# Side-chain replacements in an antibody Fv against a ferritin-like protein

The target is a ferritin-like protein from Erysipelothrix: MNNLYEEMNVFLADQIVLGMKIHNIHWFLKGEGFFPVHEQMDTYYEEAEERIDEVAERLLTIGSKPVGNLAEVLKMTSIKELDQSWKTAKEGFEHLIVDFEHMNRSALRLVELAEAANDPGTADYFTAVSQDLGKNLWMFNAYIRD

The starting Fv, numbered sequentially along each chain: VH: QVQLQESGPGLVKPSETLSLTCTVSGFPGSVKYVHWVRQAPGKGLEWLGVIARSGLTNYNTPFTSRLTISVDTSKNQFSLKLSSVTAADTAVYYCARVYHFYFDHWGQGTLVTVSS VL: EIVLTQSPDFQSVTPKEKVTITCRASQSYGNFAHWYQQKPDQSPKLLIKHTSELASGIPSRFSGSGSGTDFTLTINSLEAEDAATYYCQQTGKNHETFGQGTKLEIK

Here is the predicted structure of the unmutated complex.
Amino acid sequence: MNNLYEEMNVFLADQIVLGMKIHNIHWFLKGEGFFPVHEQMDTYYEEAEERIDEVAERLLTIGSKPVGNLAEVLKMTSIKELDQSWKTAKEGFEHLIVDFEHMNRSALRLVELAEAANDPGTADYFTAVSQDLGKNLWMFNAYIRD
Amino acid sequence: QVQLQESGPGLVKPSETLSLTCTVSGFPGSVKYVHWVRQAPGKGLEWLGVIARSGLTNYNTPFTSRLTISVDTSKNQFSLKLSSVTAADTAVYYCARVYHFYFDHWGQGTLVTVSS
Amino acid sequence: EIVLTQSPDFQSVTPKEKVTITCRASQSYGNFAHWYQQKPDQSPKLLIKHTSELASGIPSRFSGSGSGTDFTLTINSLEAEDAATYYCQQTGKNHETFGQGTKLEIK
């Protein structure tokens, strides 16, 4: 039970930092394809915000407490922040591929932990998260492919 | 649900400025980018440009000297102005929302005729 | 700029026939090809997104395929209601562009 709560909070911390990285790419975007990719980063950020709230509320629902301040988020996360340099669309998506692969591995581990804790609701949630992350990864890889 | 509707004068004289408004309703805050597309009678779809709610714009190259797209976020309205019009600018004008790289919502379109 | 060229421009077709419309790009743009149907006096309607994904509420007789610079919309068993003009679109790598359109009429 504590291992499930701890790993869910690590996922939450990672998702919060990834949201900031999506904004970084959105703001510092340069080069060809600027407007379509600029538009799409807003969509990915909105999806990240929804996921943050869903994980936090699930932690509350199952009797735990979500991480709720940036100082603790930065201690918990393994997601590395971006610098403030200008980025091409390809560079931006390359960063997101790495991070979304990490998030997908974490989601699949959370399915296993939730099943072991006899919590099918949490397992179902992270199964859906893994499916959504997989769709995003497919689209990111399609963008950077010639 | 999100709805987009174009409005403006149906008739514009040559050399004058065509001016249209796209009004967003339903969940208007969810519409962060509006695209403008036109279609001359019997012809295909022609992308004109896009605006973000922040005011950033991108215009199709042939229109960069004549086209202005703007936003009034307090009214949830996106506007298009095309200056120095000719008969070639007679078209149905659409506004559209992008979602995951495709246009998922289109306005009904408004016909603008350029004639003396 | 990516130029999209559709083929054919026009086709008169018999109900229940298989129809294939092609869209060829001047350069590759990934899987961000989309297809729209437009009936007379109506706004365009999304049929296919991201090359092959059917849009919500679209009948399964419609399908999309392609890669590189060559993309295809297929209608496997044409129905009378499918009389319309069809447009391909690319997004993602450059500003958006549309093909010139393919008009289908029922014989």

Nothing here is measured in a lab: the structures are computed, and each effect is judged from the predicted interface.

## The light-chain CDR-L1 loop

The predicted consequence of light-chain Y29->F + N31->Q is strengthened binding. Neither ring at position 29 touches the target steadily, and glutamine rests against target A142 just as asparagine does. Elsewhere, heavy-chain H100 gives up a hydrogen bond to target Q40 and picks up target M139. These contacts do not obviously explain the gain, and neither replacement can be credited alone. Both enter the baseline.

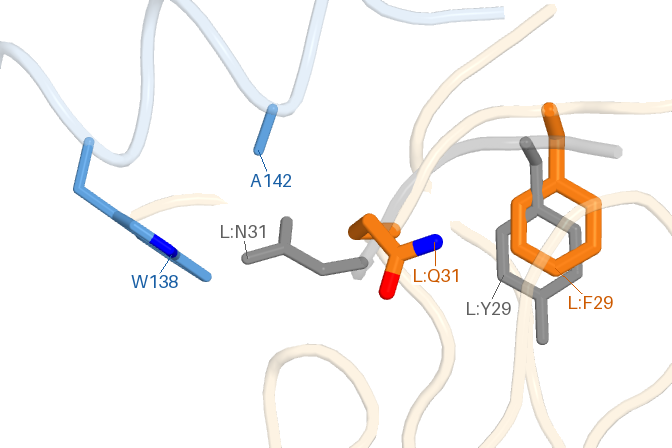
Light-chain Y29->F + N31->Q near target W138 and A142, with old side chains gray, new ones orange and target residues blue. Only one of the repeated predictions is pictured each time, with dashes for its possible hydrogen bonds; a bond that most other predictions lack is treated as absent in the text.

## The heavy-chain rings along the target helix

For heavy-chain N58->Y + H100->D, the computed verdict is a loss. In the baseline, N58 lies against target F35, while H100 hydrogen-bonds to target Q40 and E47 and touches target M139. The variant cannot be placed reliably. An aspartate facing target E47 would plausibly be repelled, but the bulky tyrosine could also be responsible. Neither is kept.

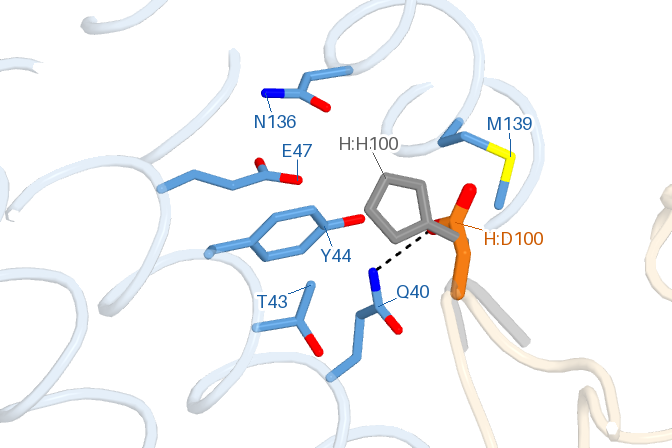
Heavy-chain H100->D, with target Q40, E47 and M139.

With heavy-chain Y33->P, the Fv is expected to bind far less strongly. This CDR-H1 tyrosine spreads across target F35, E39 and D42 and hydrogen-bonds to the last of these. Proline, which gives no trustworthy pose, removes both ring and hydroxyl and constrains the backbone, so several causes are possible. Y33 stays.

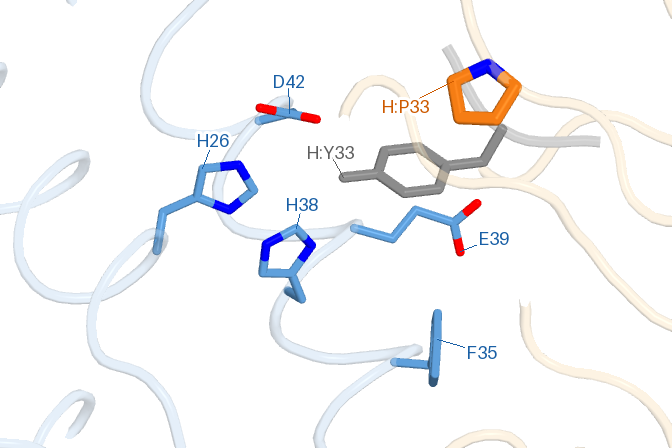
Heavy-chain Y33->P beside target F35, E39 and D42.

Heavy-chain F101->Y results in weakened predicted binding. The CDR-H3 ring still covers target P36 and Q40 and now reaches target M139, which heavy-chain H100 releases. However, both loop residues lose their backbone hydrogen bonds to target Q40. Accommodating the hydroxyl may shift the loop unfavorably in this baseline, which remains unchanged.

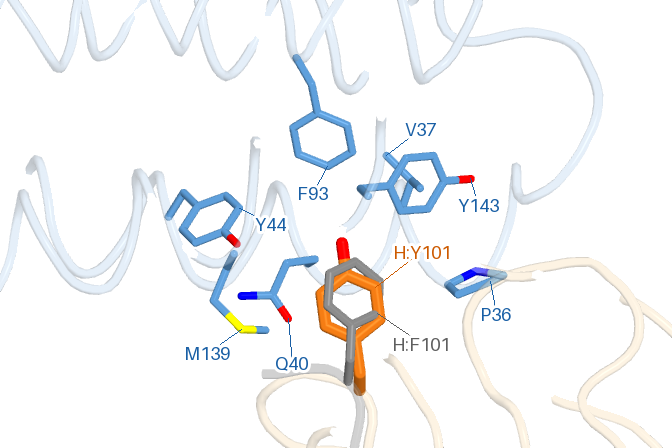
Heavy-chain F101->Y among target P36, Q40 and M139.

The modelled verdict on heavy-chain Y33->F is a large loss. Phenylalanine keeps the ring and lacks only the hydroxyl, yet no dependable pose emerges. That points to the tyrosine's hydrogen bond with target D42 as an anchor, and the replacement is dropped.

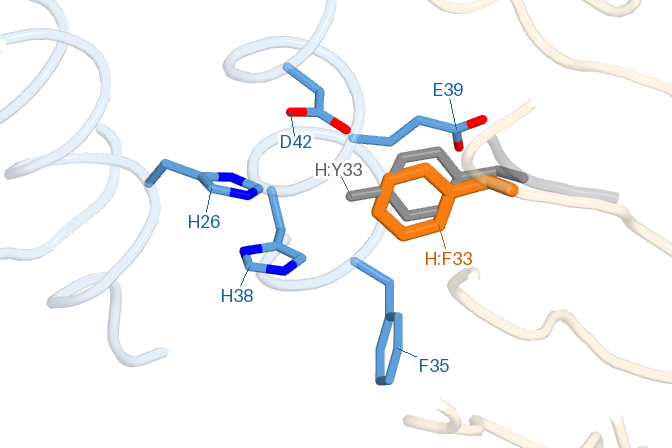
Heavy-chain Y33->F, with target F35, H38, E39 and D42.

Given heavy-chain F101->V, the Fv is predicted to bind much more weakly. Phenylalanine lies over target P36 and Q40, a surface that a short, branched valine probably cannot reach. The variant's placement is too uncertain to confirm this, and F101 is retained.

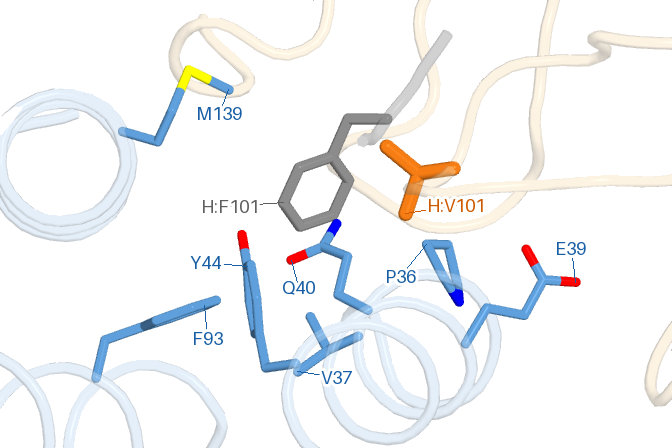
Heavy-chain F101->V near target P36, Q40 and F93.

## CDR-L1 and CDR-H1

The computed consequence of light-chain F32->V is greatly strengthened binding. Phenylalanine touches target M139 and Y143, whereas valine keeps only the methionine. Around it, light-chain T91 meets target P36, light-chain K93 forms a salt bridge with target E32, and heavy-chain H100 recovers its hydrogen bond to target Q40. Light-chain E96 also moves away from the like charge of target E39.

Some packing goes, between heavy-chain V98 and target E39 and between light-chain Q31 and target A142. Still, the smaller side chain seems to let the Fv settle into a better seat. V32 joins the baseline.

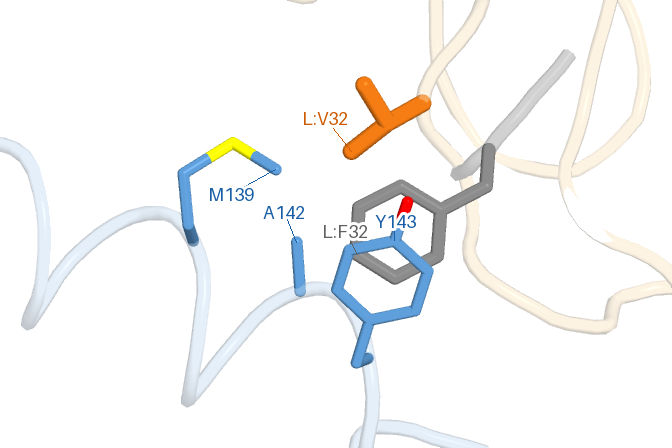
Light-chain F32->V beside target M139, A142 and Y143.

On this baseline, heavy-chain Y33->F comes out as a large predicted loss. This time there is a pose to inspect: the ring covers target F35, H38, E39 and D42, but the hydrogen bond to D42 is gone, and light-chain E96 is back near target E39. Ring packing apparently cannot stand in for a hydroxyl donating to a carboxylate, so tyrosine remains.

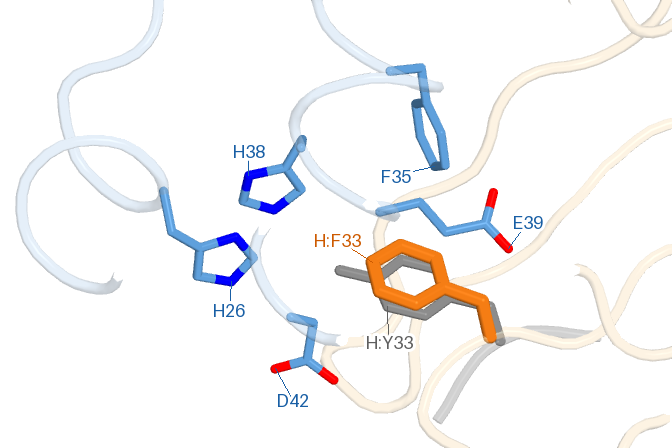
Heavy-chain Y33->F against target F35, H38, E39 and D42.

## CDR-L3 and the neighboring heavy-chain loops

If the Fv carries light-chain G92->M, it is expected to bind less strongly. Glycine only grazes target P36, while methionine reaches target M139 and Y143, and heavy-chain V98 regains target E39. But light-chain T91 leaves target P36, light-chain K93 loses its salt bridge to target E32, and light-chain E96 approaches target E39. The added bulk seems to undo much of the seating that came with light-chain V32. Glycine is kept.

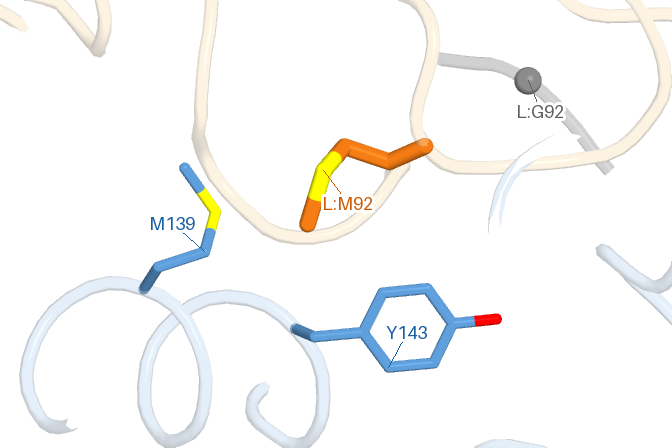
Light-chain G92->M near target M139 and Y143, with the old binder superimposed on the new pose.

Heavy-chain H35->K + L56->W leads to sharply weakened modelled binding. Lysine exchanges histidine's hydrogen bond and packing with target E39 for a salt bridge, and tryptophan takes over leucine's contact with target F35. Meanwhile, heavy-chain Y33 and V50 both lose that phenylalanine. The indole may crowd them off, or lysine may fit poorly despite its complementary charge. The two effects cannot be separated, and both replacements are discarded.

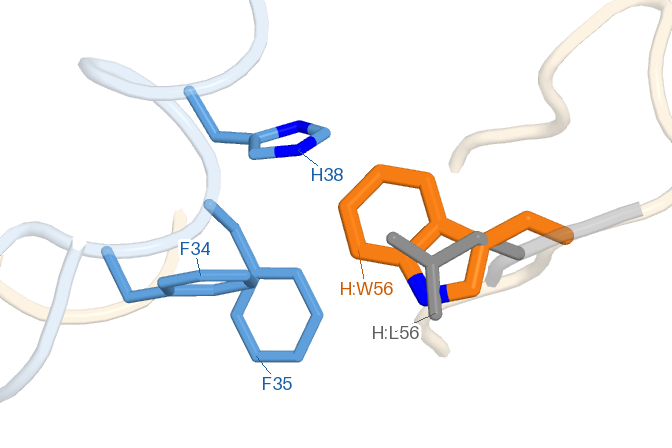
Heavy-chain L56->W beside target F34, F35 and H38.

For heavy-chain V98->I + F101->Y, the predicted verdict is neutral. Isoleucine presses against target E39, which valine only brushes, and tyrosine keeps the ring's contacts with target P36, Q40 and Y143. The loop's backbone hydrogen bonds to target Q40 are lost again, now without a net penalty. Either isoleucine compensates or this baseline tolerates the tyrosine better. The pair is not carried forward.

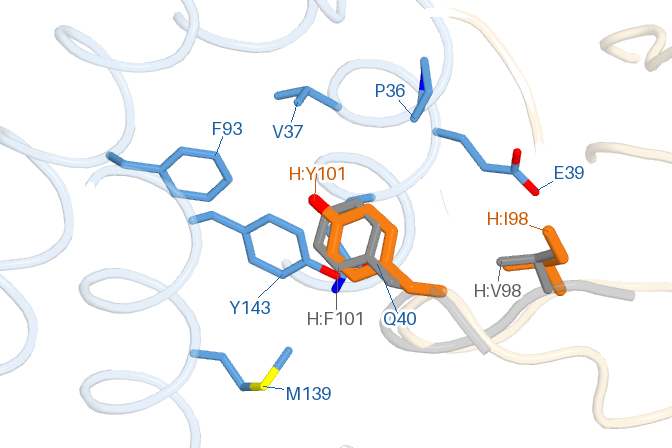
Heavy-chain V98->I + F101->Y, with target P36, E39, Q40 and Y143.

## CDR-L1 at the target's C-terminal end

With light-chain Q31->N, the Fv is expected to bind about as strongly. Glutamine hydrogen-bonds to the backbone of target R145 and D146; the shorter asparagine bonds to that of target A142 and R145 and leans on the alanine. Either amide evidently finds partners here. Light-chain E96 also returns toward target E39, suggesting that this proximity is not decisive by itself. Q31 stays.

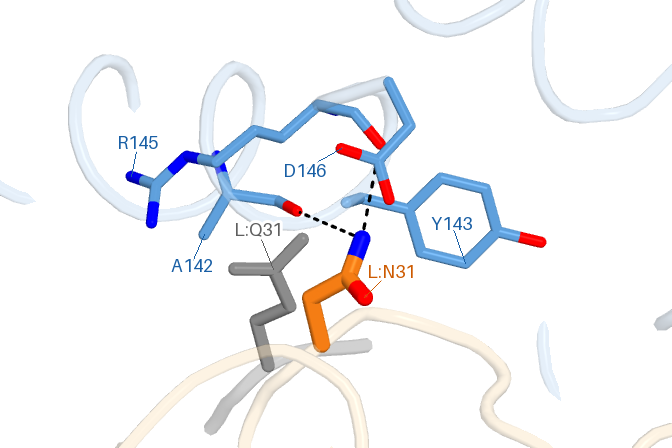
Light-chain Q31->N near target A142, R145 and D146.

The consequence of light-chain G30->I is stronger predicted binding. Glycine hardly reaches target A142 and Y143, whereas isoleucine sits against the tyrosine. Its light-chain neighbors engage too: F29 meets target G33, Q31 forms a backbone-to-backbone hydrogen bond with target Y143, and V32 touches target A142.

A branched hydrophobic side chain probably both covers the target's ring and steadies the loop. That appears to outweigh heavy-chain H100 leaving target T43 and heavy-chain F101 losing its backbone bond to target Q40. I30 enters the baseline.

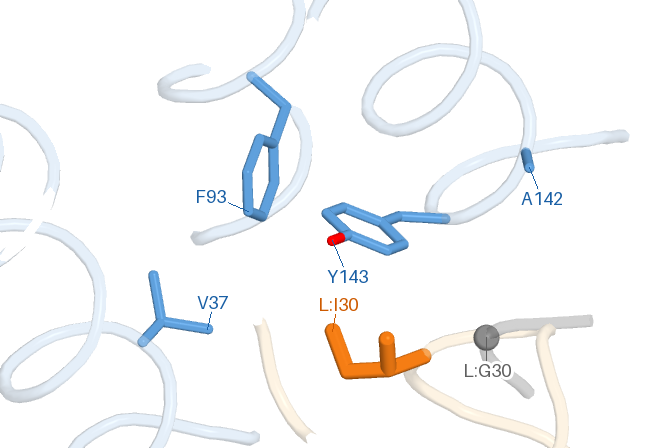
Light-chain G30->I among target V37, F93, A142 and Y143.

Repeated next to that isoleucine, light-chain Q31->N is computed to be neutral. Asparagine gives up glutamine's packing on target Y143 and R145, but keeps the hydrogen bonds to their backbone and adds another to that of Y143. The exchange looks even, and the baseline keeps glutamine.

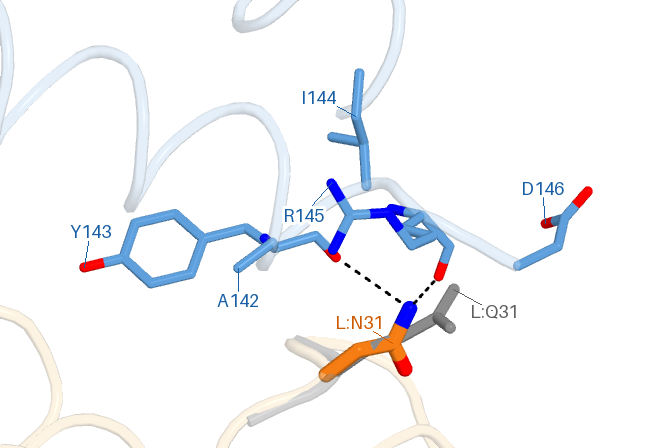
Light-chain Q31->N alongside target Y143, I144 and R145.

If given light-chain F29->T + Q31->E, the Fv is predicted to bind less strongly. By now F29 lies on target E32, G33 and V37; threonine leaves that patch and only skims target A142, Y143 and R145. Glutamate gains a salt bridge to target R145 but loses glutamine's hydrogen bonds to the target backbone.

The heavy chain shifts as well, gaining contacts with target F34, Q40 and T43 while losing others with target F93, M139 and Y143. The salt bridge apparently cannot repay the combined losses, though neither replacement is isolated. Both are dropped.

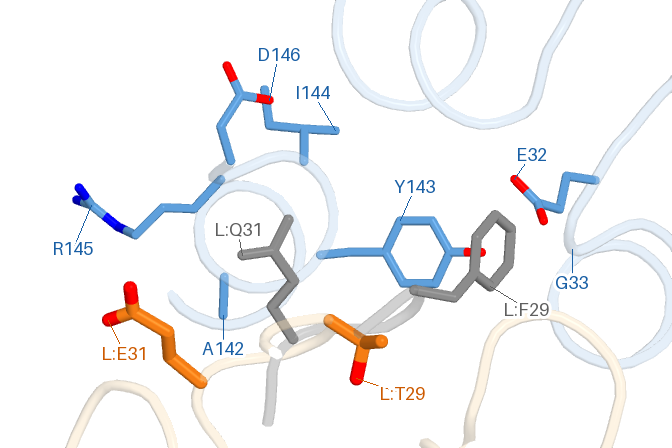
Light-chain F29->T + Q31->E, with target E32, G33, Y143 and R145.

## The whole interface

The best design carries light-chain Y29->F + G30->I + N31->Q + F32->V. Its interface is confidently modelled, and it is predicted to bind far more strongly than the starting Fv.

Its sequence: VH: QVQLQESGPGLVKPSETLSLTCTVSGFPGSVKYVHWVRQAPGKGLEWLGVIARSGLTNYNTPFTSRLTISVDTSKNQFSLKLSSVTAADTAVYYCARVYHFYFDHWGQGTLVTVSS VL: EIVLTQSPDFQSVTPKEKVTITCRASQSFIQVAHWYQQKPDQSPKLLIKHTSELASGIPSRFSGSGSGTDFTLTINSLEAEDAATYYCQQTGKNHETFGQGTKLEIK

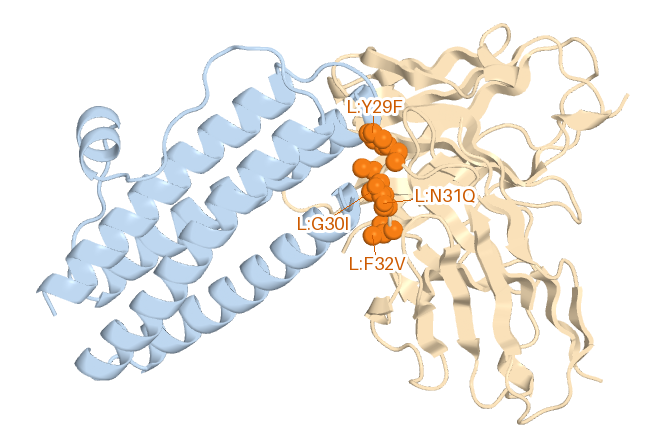
The final complex, with the target pale blue, the binder pale orange and side chains that differ from the start as orange spheres.

Along the target helix, the predictions favor keeping the original heavy-chain residues. The clearest requirement is heavy-chain Y33, whose hydroxyl reaches target D42. Heavy-chain position 101 wants an aromatic ring over target P36 and Q40, with phenylalanine the safer choice. Heavy-chain H35 and H100 supply hydrogen bonds to target E39 and E47, and modest side chains at heavy-chain 50, 56 and 58 share target F35, although none of these is tested alone.

In the light chain, the predictions favor isoleucine at 30 against target Y143, a compact valine at 32, and either neutral amide at 31 for the target backbone. Phenylalanine at 29 is supported only by paired replacements. Glycine at 92 appears to leave light-chain K93 free to pair with target E32.

They argue against bulk at light-chain 32 or 92, against shrinking heavy-chain F101, and against trusting a new salt bridge or hydrophobic contact when the surrounding residues lose their own.